# Side-chain requirements of a nanobody interface with RsfS

The surface covered by this nanobody on ribosomal silencing factor RsfS, from Staphylococcaceae, is a β-sheet face bordered by loops and helices. Tryptophan, leucine and isoleucine side chains give the sheet a hydrophobic patch, with acidic residues close by.

Target sequence: MKSEALLEMMVDACDNKRAEDIMTFDVKDTSSVTDFYVICQGNSDRQVQAIADEIKEQAKEQDIEALVEGYREAKWILCDLNDVIIHVFHRPEREYYNLERLFKNGEHVDTRI

Starting nanobody sequence: QVQLQESGGGLVQPGGSLRLSCAASGFTRIGLFMSWVRQAPGEGREWVSSILVEFGLPYYADSVKGRFTIARDNVKNTLYLLMDSLKSDDTAVYYCARSAHPTLLDSFAYWGQGTQVTVSS

In silico complex, binder last:
């Protein structure tokens, strides 16, 4: 499937689990790693895990095996779907690492609300 | 399958330098952290250094700051540890690891076999 369609599905997956402050970055022109980054947060370990679970489940329905790291600790879960990479943070970790500042040259696309 | 293979260990005199390498395979291309962890004989594992893989942001234990440099070659998918000003208490087996957290060793999911570093006159 096209990476833009995968992005939309993954944003919907995050929203279905009430992820907060969902930000998207188009990095096709500035990164050799992926086409899009998504950064979002949950307010508890369980919500962060639930967001990652939904991402993995919806990716599997499209025959995409998400590579997931950090699930058990649930402070910062990375979900790698190749064309889209999702960072799911517990709120304090998002504030501490502030990864979105590293995407200055990528386009910010807010697809929620 | 993720596989990690360390190399570059050896015997060196105090004040000397070594470069350790960790060849990584079986990754699609990204993870949160790659790390160096060491274990001296009869001791527990000690975190040495980590790099946030995607952005190349390094982190160091206080015991090695200013002496060790972690670096990654994204093209070769290889992690390095440049060790300068080596001391006898740096003697250990050095492991490469991949992890979800920079310093929580229990979070480290993938480990190499280790390479021996011995600092002695």

All structures and outcomes described here are computational predictions, and none was measured experimentally. Numbering is sequential along each chain and follows no antibody scheme.

In the starting design, the binder's CDR1 lays Ile30, Leu32 and Phe33 on the sheet, while its Arg29 forms a salt bridge with target Asp80. In CDR2, Phe55 rests against target Leu99, Leu102 and Phe103, and CDR3 reaches target Arg72 and Glu73. Each variant makes one or more swaps in the best binder so far, called the baseline, and is compared with it.

## 1. Ala100→Ser

The CDR3 swap Ala100→Ser is computed to be favorable. Alanine only grazes target Glu69, Gly70 and Glu73, whereas serine hydrogen-bonds to Glu73. The hydroxyl probably helps by supplying a donor to this acidic rim with little added bulk. Ser100 enters the baseline.

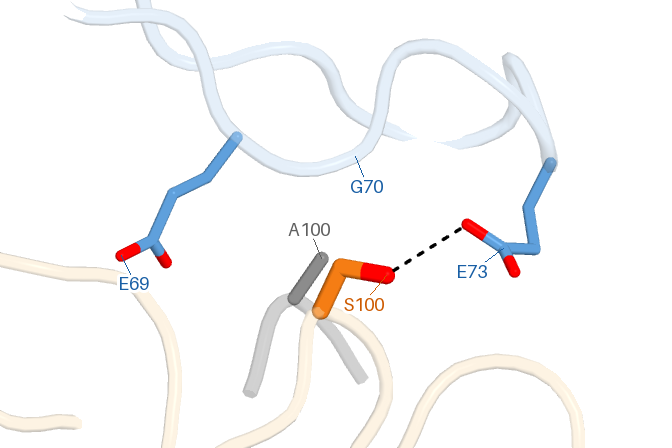
Ala100→Ser beside target Glu69, Gly70 and Glu73, with the old side chain gray, the new one orange and target residues blue. These views use one predicted model apiece and draw its polar contacts as dashes; the text follows the consensus of the predictions, so the two can differ.

## 2. Glu54→Arg, Tyr59→Phe, Asp106→Glu

Combining Glu54→Arg and Tyr59→Phe in CDR2 with Asp106→Glu in CDR3 is computed to be strongly unfavorable. In the baseline, binder Glu54 hydrogen-bonds to target Tyr37 and His87, Tyr59 skims target Tyr97, and the Asp106 backbone bonds to target Arg72. The variant has no reliable placement and is dropped. The charge reversal is the most drastic change, but its effect is not isolated.

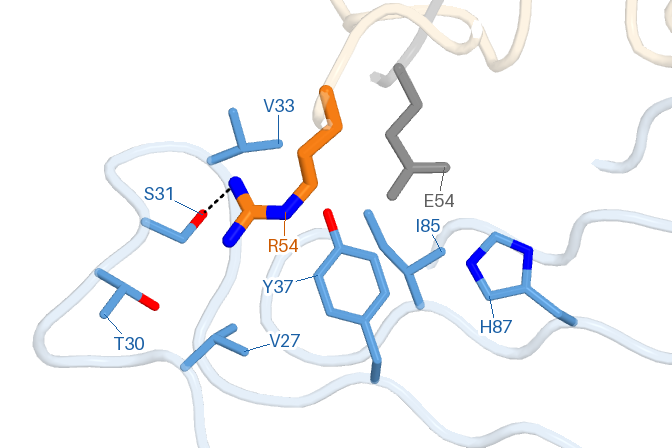
Glu54→Arg with target Val33, Tyr37, Ile85 and His87.

## 3. Leu32→Met, Glu54→Arg, Asp106→Glu

With Leu32→Met in CDR1 accompanying Glu54→Arg and Asp106→Glu, the result is computed to be strongly unfavorable. Binder Leu32 normally lies against target Glu69, Trp76 and Leu78, but the new complex is too uncertain for contacts to be assigned. Arg54 and Glu106 both recur from variant 2, so either could be responsible. The baseline stands.

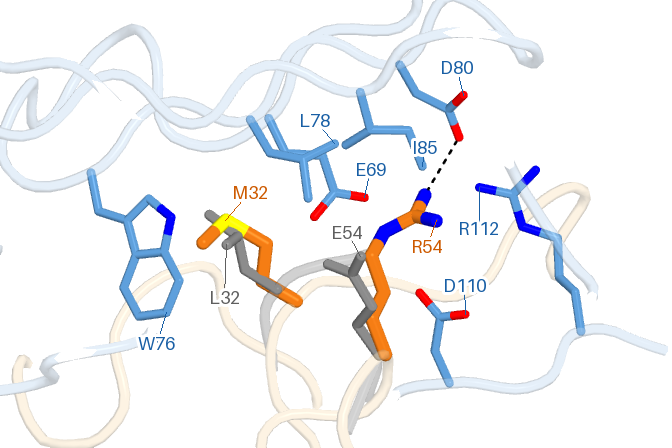
Glu54→Arg and Leu32→Met with target Glu69, Trp76, Leu78, Asp80 and Asp110.

## 4. Gly31→Ser, Val53→Leu, Glu54→Arg

Gly31→Ser in CDR1, together with Val53→Leu and Glu54→Arg in CDR2, is computed to be highly unfavorable and is not kept. Binder position 54 trades its hydrogen bonds to target Tyr37 and His87 for a salt bridge with Asp80, packing against Asp110 and a backbone bond to Thr111. Ser31 and Leu53 only brush target Ile113. Binder His101 gains target Lys75, while Ile30 loses target Ile85. In this background, the new contacts apparently fail to repay the losses.

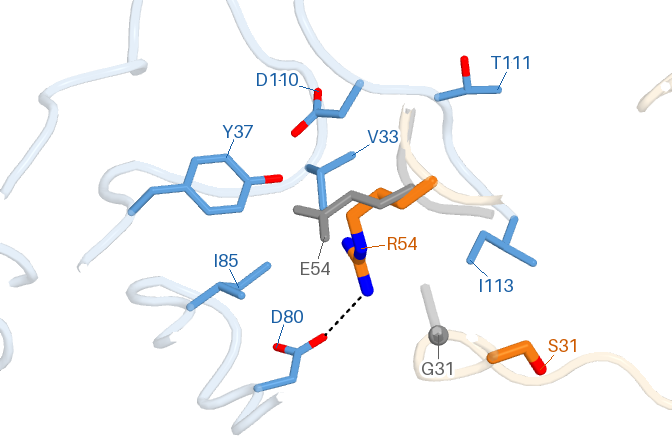
Glu54→Arg and Gly31→Ser with target Tyr37, Asp80, Asp110, Thr111 and Ile113.

## 5. Leu32→Met, Tyr59→Phe, Asp106→Glu

The set Leu32→Met, Tyr59→Phe and Asp106→Glu is computed to be favorable and is carried forward. Met32 preserves leucine's contacts, Phe59 settles against target Tyr97, and Glu106 gives up the backbone bond to target Arg72. Binder His101 and Leu104 gain packing with target Lys75 and Glu73, respectively, although Ile30 leaves target Asp80.

Closer aromatic packing may contribute, but no single swap can be credited. Because Glu106 is tolerated here, Arg54 becomes the likelier liability in the particular combinations of variants 2 and 3.

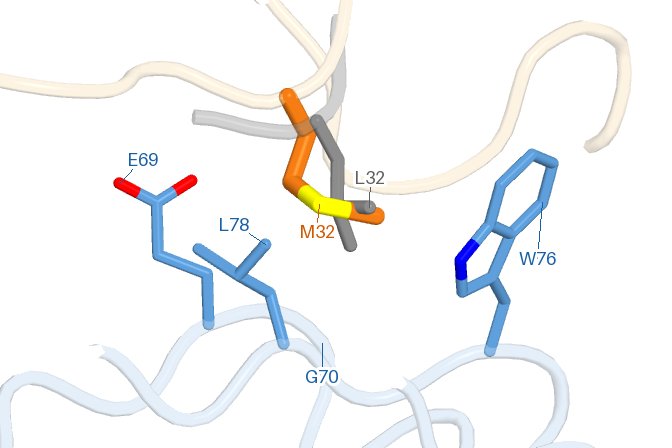
Leu32→Met with target Glu69, Gly70, Trp76 and Leu78.

## 6. Arg29→Tyr, Pro58→His, Ser107→Lys

Arg29→Tyr, Pro58→His and Ser107→Lys, one in each CDR, are together computed to be strongly unfavorable. No dependable complex emerges, and the baseline is retained. Tyrosine cannot reproduce the salt bridge from binder Arg29 to target Asp80, a plausible cost. However, Ser107, which rests on target Glu73, also changes, as does Pro58, which has no stable contact.

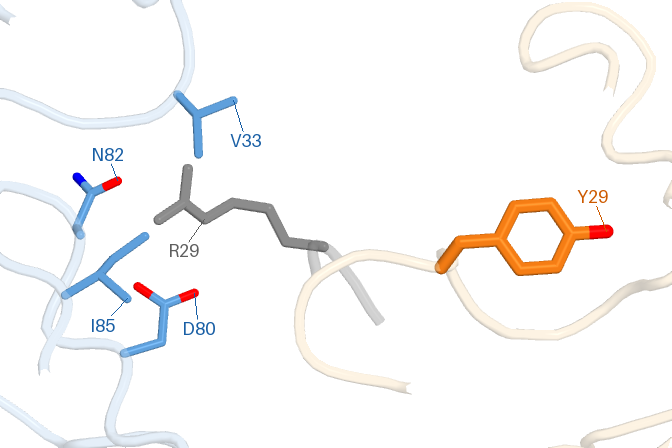
Arg29→Tyr, overlaid on the baseline pose, with target Val33, Asp80, Asn82 and Ile85.

## 7. Ile30→Arg, Gly31→Asn, His101→Glu

A variant carrying Ile30→Arg, Gly31→Asn and His101→Glu is computed to be very unfavorable and is discarded. Its placement is unresolved. In the baseline, Ile30 sits among hydrophobic target Val33, Leu78 and Ile85, Gly31 makes little contact, and CDR3 His101 hydrogen-bonds to target Glu93. A charge on the nonpolar patch and an acid facing another acid could each be costly.

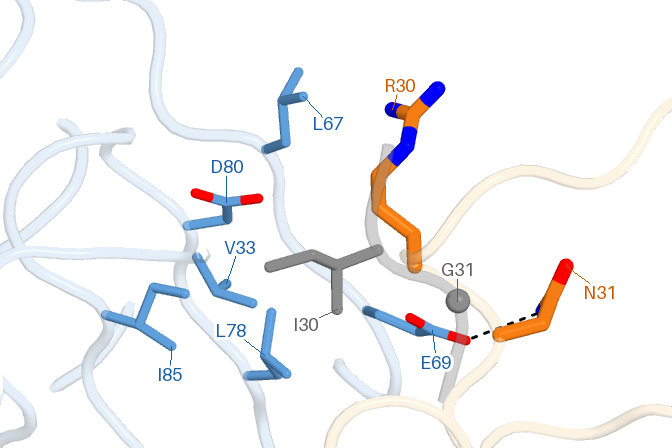
Ile30→Arg and Gly31→Asn with target Val33, Glu69, Leu78 and Ile85.

## 8. Ile30→Arg, His101→Asn, Thr103→Ser

When Ile30→Arg comes with His101→Asn and Thr103→Ser, the effect is computed to be strongly unfavorable. Arg30 bonds to target Asp80, Asn82 and the Val33 backbone, but binder Arg29 loses its salt bridge and backbone contacts there. The new arginine thus seems to displace its neighbor. Asn101 also loses the bond to target Glu93, and Ser103 has no lasting contact. None of these swaps is kept.

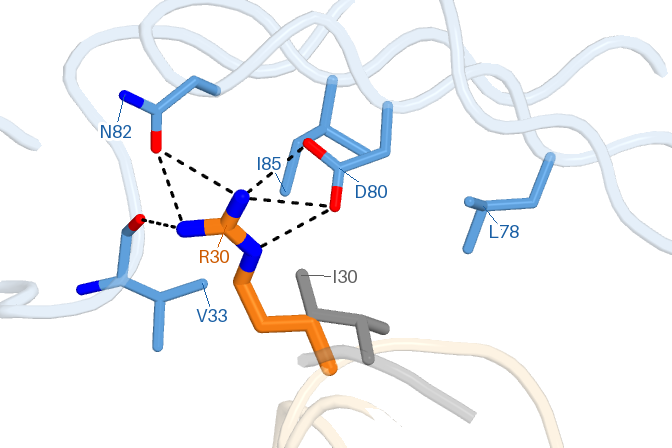
Ile30→Arg with target Val33, Leu78, Asp80, Asn82 and Ile85.

## 9. Thr28→His, Phe59→Leu, Ser107→Thr

Thr28→His, Phe59→Leu and Ser107→Thr are jointly computed to be unfavorable by a wide margin, leaving the baseline unchanged. His28 in CDR1 gains packing against target Leu67, but Leu59 scarcely reaches target Tyr97. Although Thr107 still meets target Glu73, binder Ser100 and Leu104 lose their contacts with it, and Leu104 replaces His101 against target Lys75. Both the missing ring and the rearranged CDR3 contacts may matter.

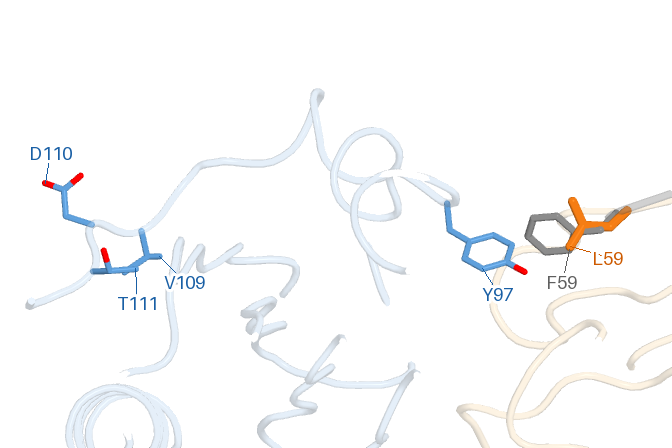
Phe59→Leu with target Tyr97, Val109, Asp110 and Thr111.

## 10. Ile30→Tyr, His101→Gly, Pro102→Phe

Introducing Ile30→Tyr, His101→Gly and Pro102→Phe is computed to be highly unfavorable. The variant cannot be positioned with confidence and is set aside. Tyrosine may crowd the sheet, while glycine removes the side chain that engages target Lys75 and Glu93. Binder Pro102 lies against target Trp76 and Tyr97, and replacing it next to a new glycine could also loosen CDR3.

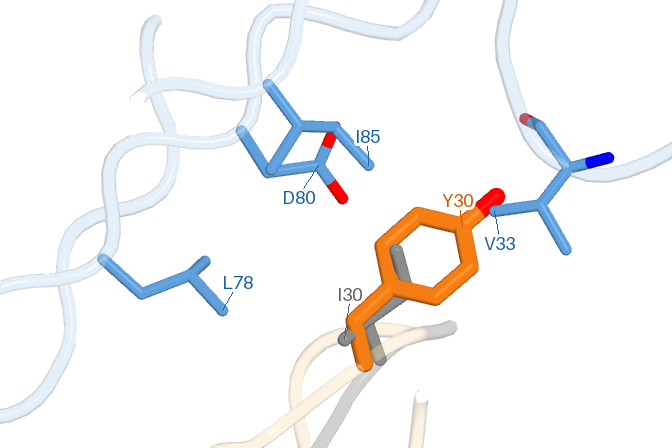
Ile30→Tyr with target Val33, Leu78, Asp80 and Ile85.

## 11. Val53→Leu

On its own, Val53→Leu is computed to be essentially neutral. Neither side chain contacts the target consistently, which probably explains the indifference. Elsewhere, binder Leu104 gains target Lys75 and Ile30 loses target Leu78. The baseline keeps valine.

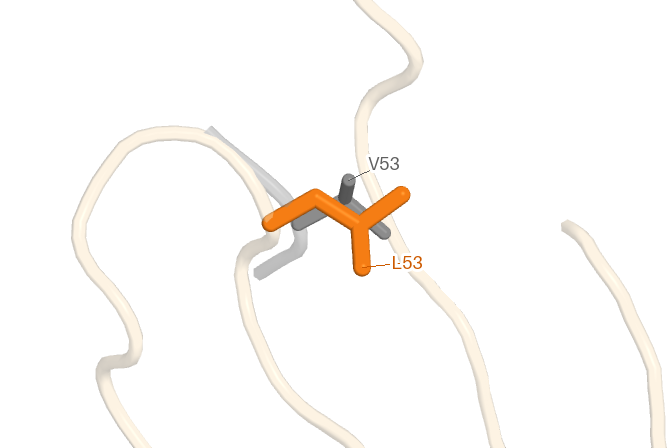
Val53→Leu, with no target residue near enough to be drawn.

## 12. Gly31→Ser, Val53→Leu, Glu54→Arg

Applied to the current baseline, Gly31→Ser, Val53→Leu and Glu54→Arg are computed to be strongly favorable, and all are adopted. Binder position 54 leaves target Tyr37 and His87. Its arginine lies against target Val33, Asp110 and Ile113 and hydrogen-bonds to the Thr111 backbone. Binder Leu53 and Phe27 also close against target Ile113, which Ser31 lightly touches. Meanwhile, Ile30 shifts from target Val33 and Ile85 to Leu67 and Glu69, and Met32 loses its backbone bond to target Glu69.

The gain plausibly comes from holding the target's C-terminal tail through nonpolar packing and backbone pairing. The same swaps fare poorly in variant 4, so their predicted value depends on at least one of binder Met32, Phe59 and Glu106.

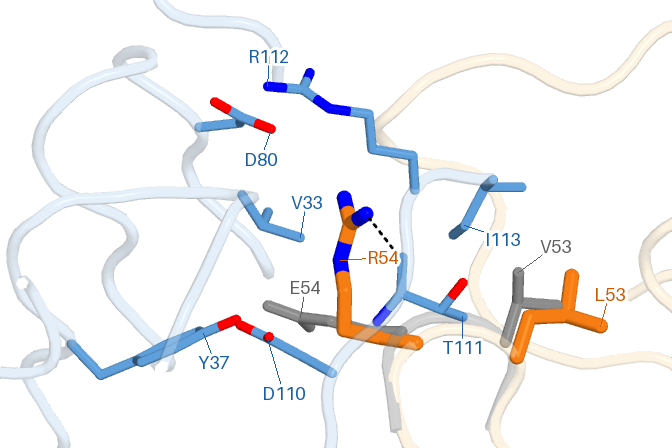
Glu54→Arg and Val53→Leu with target Val33, Tyr37, Asp110, Thr111 and Ile113.

## 13. Arg29→Phe, Phe33→Glu, Leu53→Phe

The combination of Arg29→Phe, Phe33→Glu and Leu53→Phe is computed to be strongly unfavorable and is dropped. With no trustworthy complex, only the old contacts offer clues. Phe29 cannot replace arginine's polar bonds to target Val33, Asp80 and Asn82, Glu33 puts a charge where a ring meets target Trp76, and Phe53 adds bulk beside target Ile113.

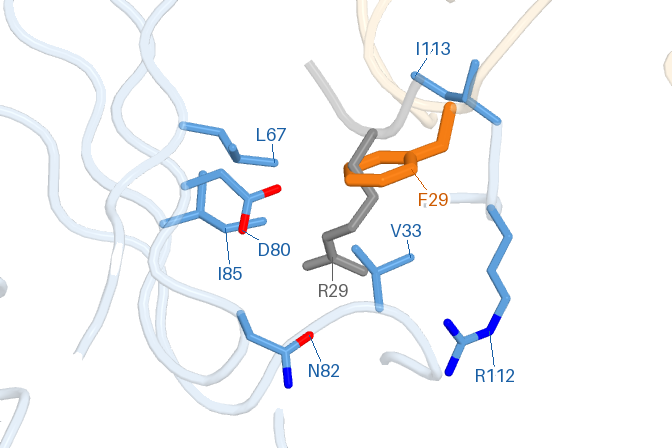
Arg29→Phe, superimposed on the baseline pose, with target Val33, Asp80 and Asn82.

## 14. Leu104→Lys

The single CDR3 swap Leu104→Lys is computed to be very unfavorable. The binder's position becomes uncertain, and leucine stays. Leu104 only grazes target Lys75, so its contacts do not explain so large an effect. A charged side chain may be poorly accommodated in this part of the loop.

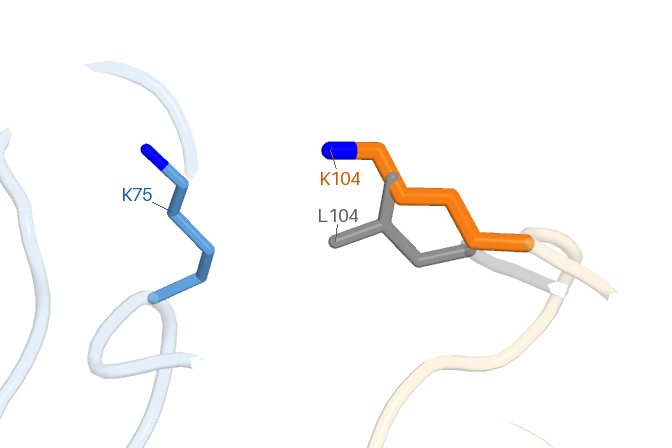
Leu104→Lys beside target Lys75.

## 15. Arg29→Phe, Leu104→Asp, Ser107→Tyr

Together, Arg29→Phe, Leu104→Asp and Ser107→Tyr are computed to be highly unfavorable. No reliable arrangement is found, and the baseline holds. Asp104 might in principle complement target Lys75, but the variant also removes the arginine that pairs with target Asp80 and places a large ring beside target Glu73. These effects cannot be separated.

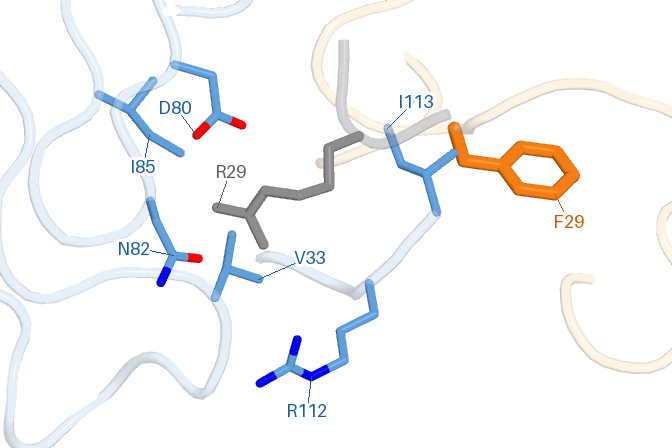
Arg29→Phe, laid onto the baseline pose, with target Val33, Asp80, Asn82 and Ile85.

## 16. Met32→Asp, Phe59→Leu, His101→Lys

The variant with Met32→Asp, Phe59→Leu and His101→Lys is computed to be strongly unfavorable and is not retained. Its binding geometry is undetermined. Judging from the baseline, Asp32 would bring a negative charge to target Glu69, Trp76 and Leu78, Leu59 would offer target Tyr97 less surface, and Lys101 would approach the like-charged target Lys75.

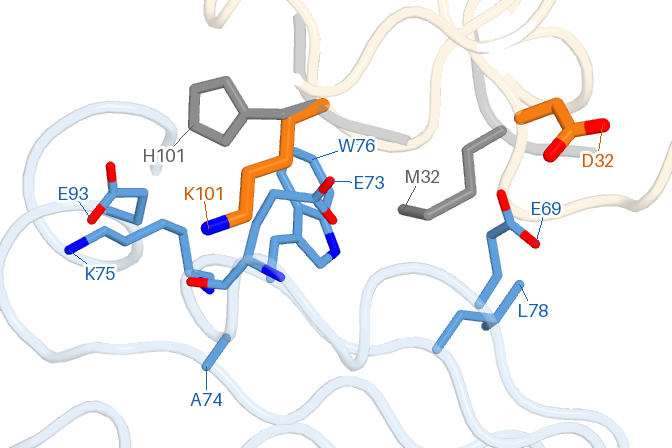
His101→Lys and Met32→Asp, overlaid on the baseline pose, with target Glu69, Lys75, Trp76, Leu78 and Glu93.

## 17. Ser107→Lys

Ser107→Lys alone is computed to be strongly unfavorable, so serine remains. Binder Ser107 sits against target Glu73, where a positive charge might seem attractive, yet the variant yields no credible complex. Lysine may be too long for this site. This fits the poor results of the combinations containing larger residues here, although those do not isolate the position.

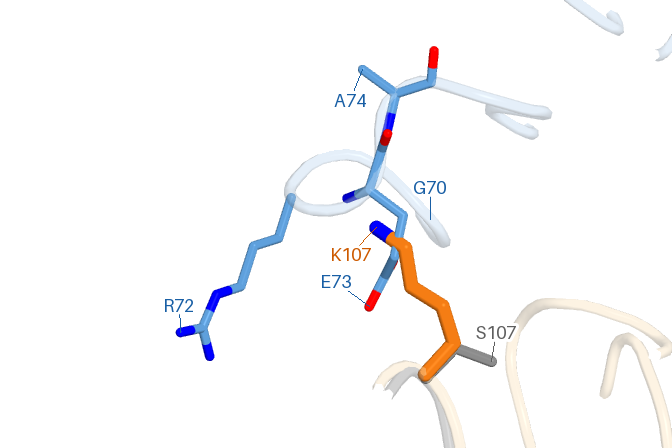
Ser107→Lys, superimposed on the baseline pose, with target Gly70, Arg72, Glu73 and Ala74.

## 18. Ile30→Tyr

In isolation, Ile30→Tyr is computed to be very unfavorable, and the baseline keeps isoleucine. Ile30 contacts target Leu67, Glu69, Leu78 and Asp80, of which tyrosine retains only Leu67. Binder Arg29 and Arg54 also lose hydrogen bonds to the target backbone, the former at Val33 and Asn82 and the latter at Thr111. A larger side chain here appears to disturb neighboring contacts, as in variant 8.

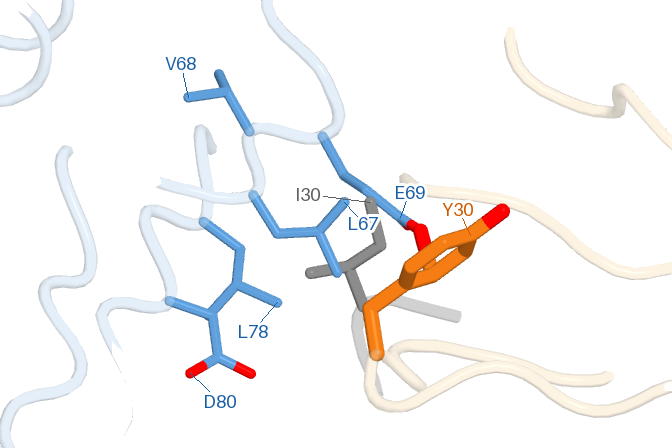
Ile30→Tyr with target Leu67, Glu69, Leu78 and Asp80.

## 19. Arg54→Tyr, Phe59→Trp, Pro102→Lys

Arg54→Tyr with Phe59→Trp and Pro102→Lys is computed to be highly unfavorable and is discarded. The model cannot place this variant reliably. Tyrosine may fit the target's tail less well than arginine, tryptophan may crowd target Tyr97, and lysine removes the compact proline ring from target Trp76 and Tyr97.

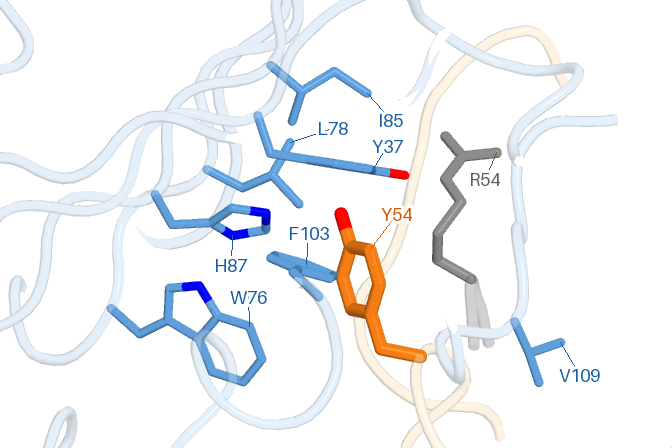
Arg54→Tyr with target Tyr37, Trp76, Ile85, His87 and Phe103.

## What the target wants from a binder

The best design overall is variant 12, predicted to be far more favorable than the start, with a confidently modelled interface. It carries Gly31→Ser, Leu32→Met, Val53→Leu, Glu54→Arg, Tyr59→Phe, Ala100→Ser and Asp106→Glu.

Final nanobody sequence: QVQLQESGGGLVQPGGSLRLSCAASGFTRISMFMSWVRQAPGEGREWVSSILLRFGLPFYADSVKGRFTIARDNVKNTLYLLMDSLKSDDTAVYYCARSSHPTLLESFAYWGQGTQVTVSS

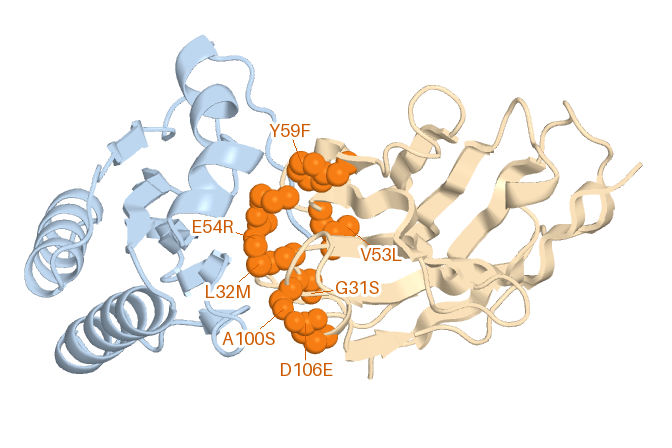
The final complex, with the target pale blue, the binder pale orange and side chains that differ from the start as orange spheres.

In CDR1, the predictions favor Arg29 for its bonds to target Asp80, Asn82 and the Val33 backbone. Beside it they favor nonpolar side chains over target Leu67, Trp76 and Leu78, supplied by a compact Ile30, a flexible Met32 and an aromatic Phe33.

In CDR2, they favor Leu53 and Arg54 along the target's tail, but only as tested with Ser31, Met32, Phe59 and Glu106. Phe59 provides a ring for target Tyr97. Binder Leu52 and Phe55 add hydrophobic packing, although neither is varied. In CDR3, the preference is for small, polar Ser100 and Ser107 at target Glu73, His101 between target Lys75 and Glu93, and Pro102 against target Trp76 and Tyr97.

The predictions argue most directly against tyrosine at binder position 30 and lysine at 104 or 107, each tested alone. Combined swaps also caution against replacing Arg29, His101 or Pro102, and against placing acids on the hydrophobic patch. On this surface, side chains that fit and preserve their neighbors' contacts are expected to serve better than a positive charge added merely because a target acid lies nearby.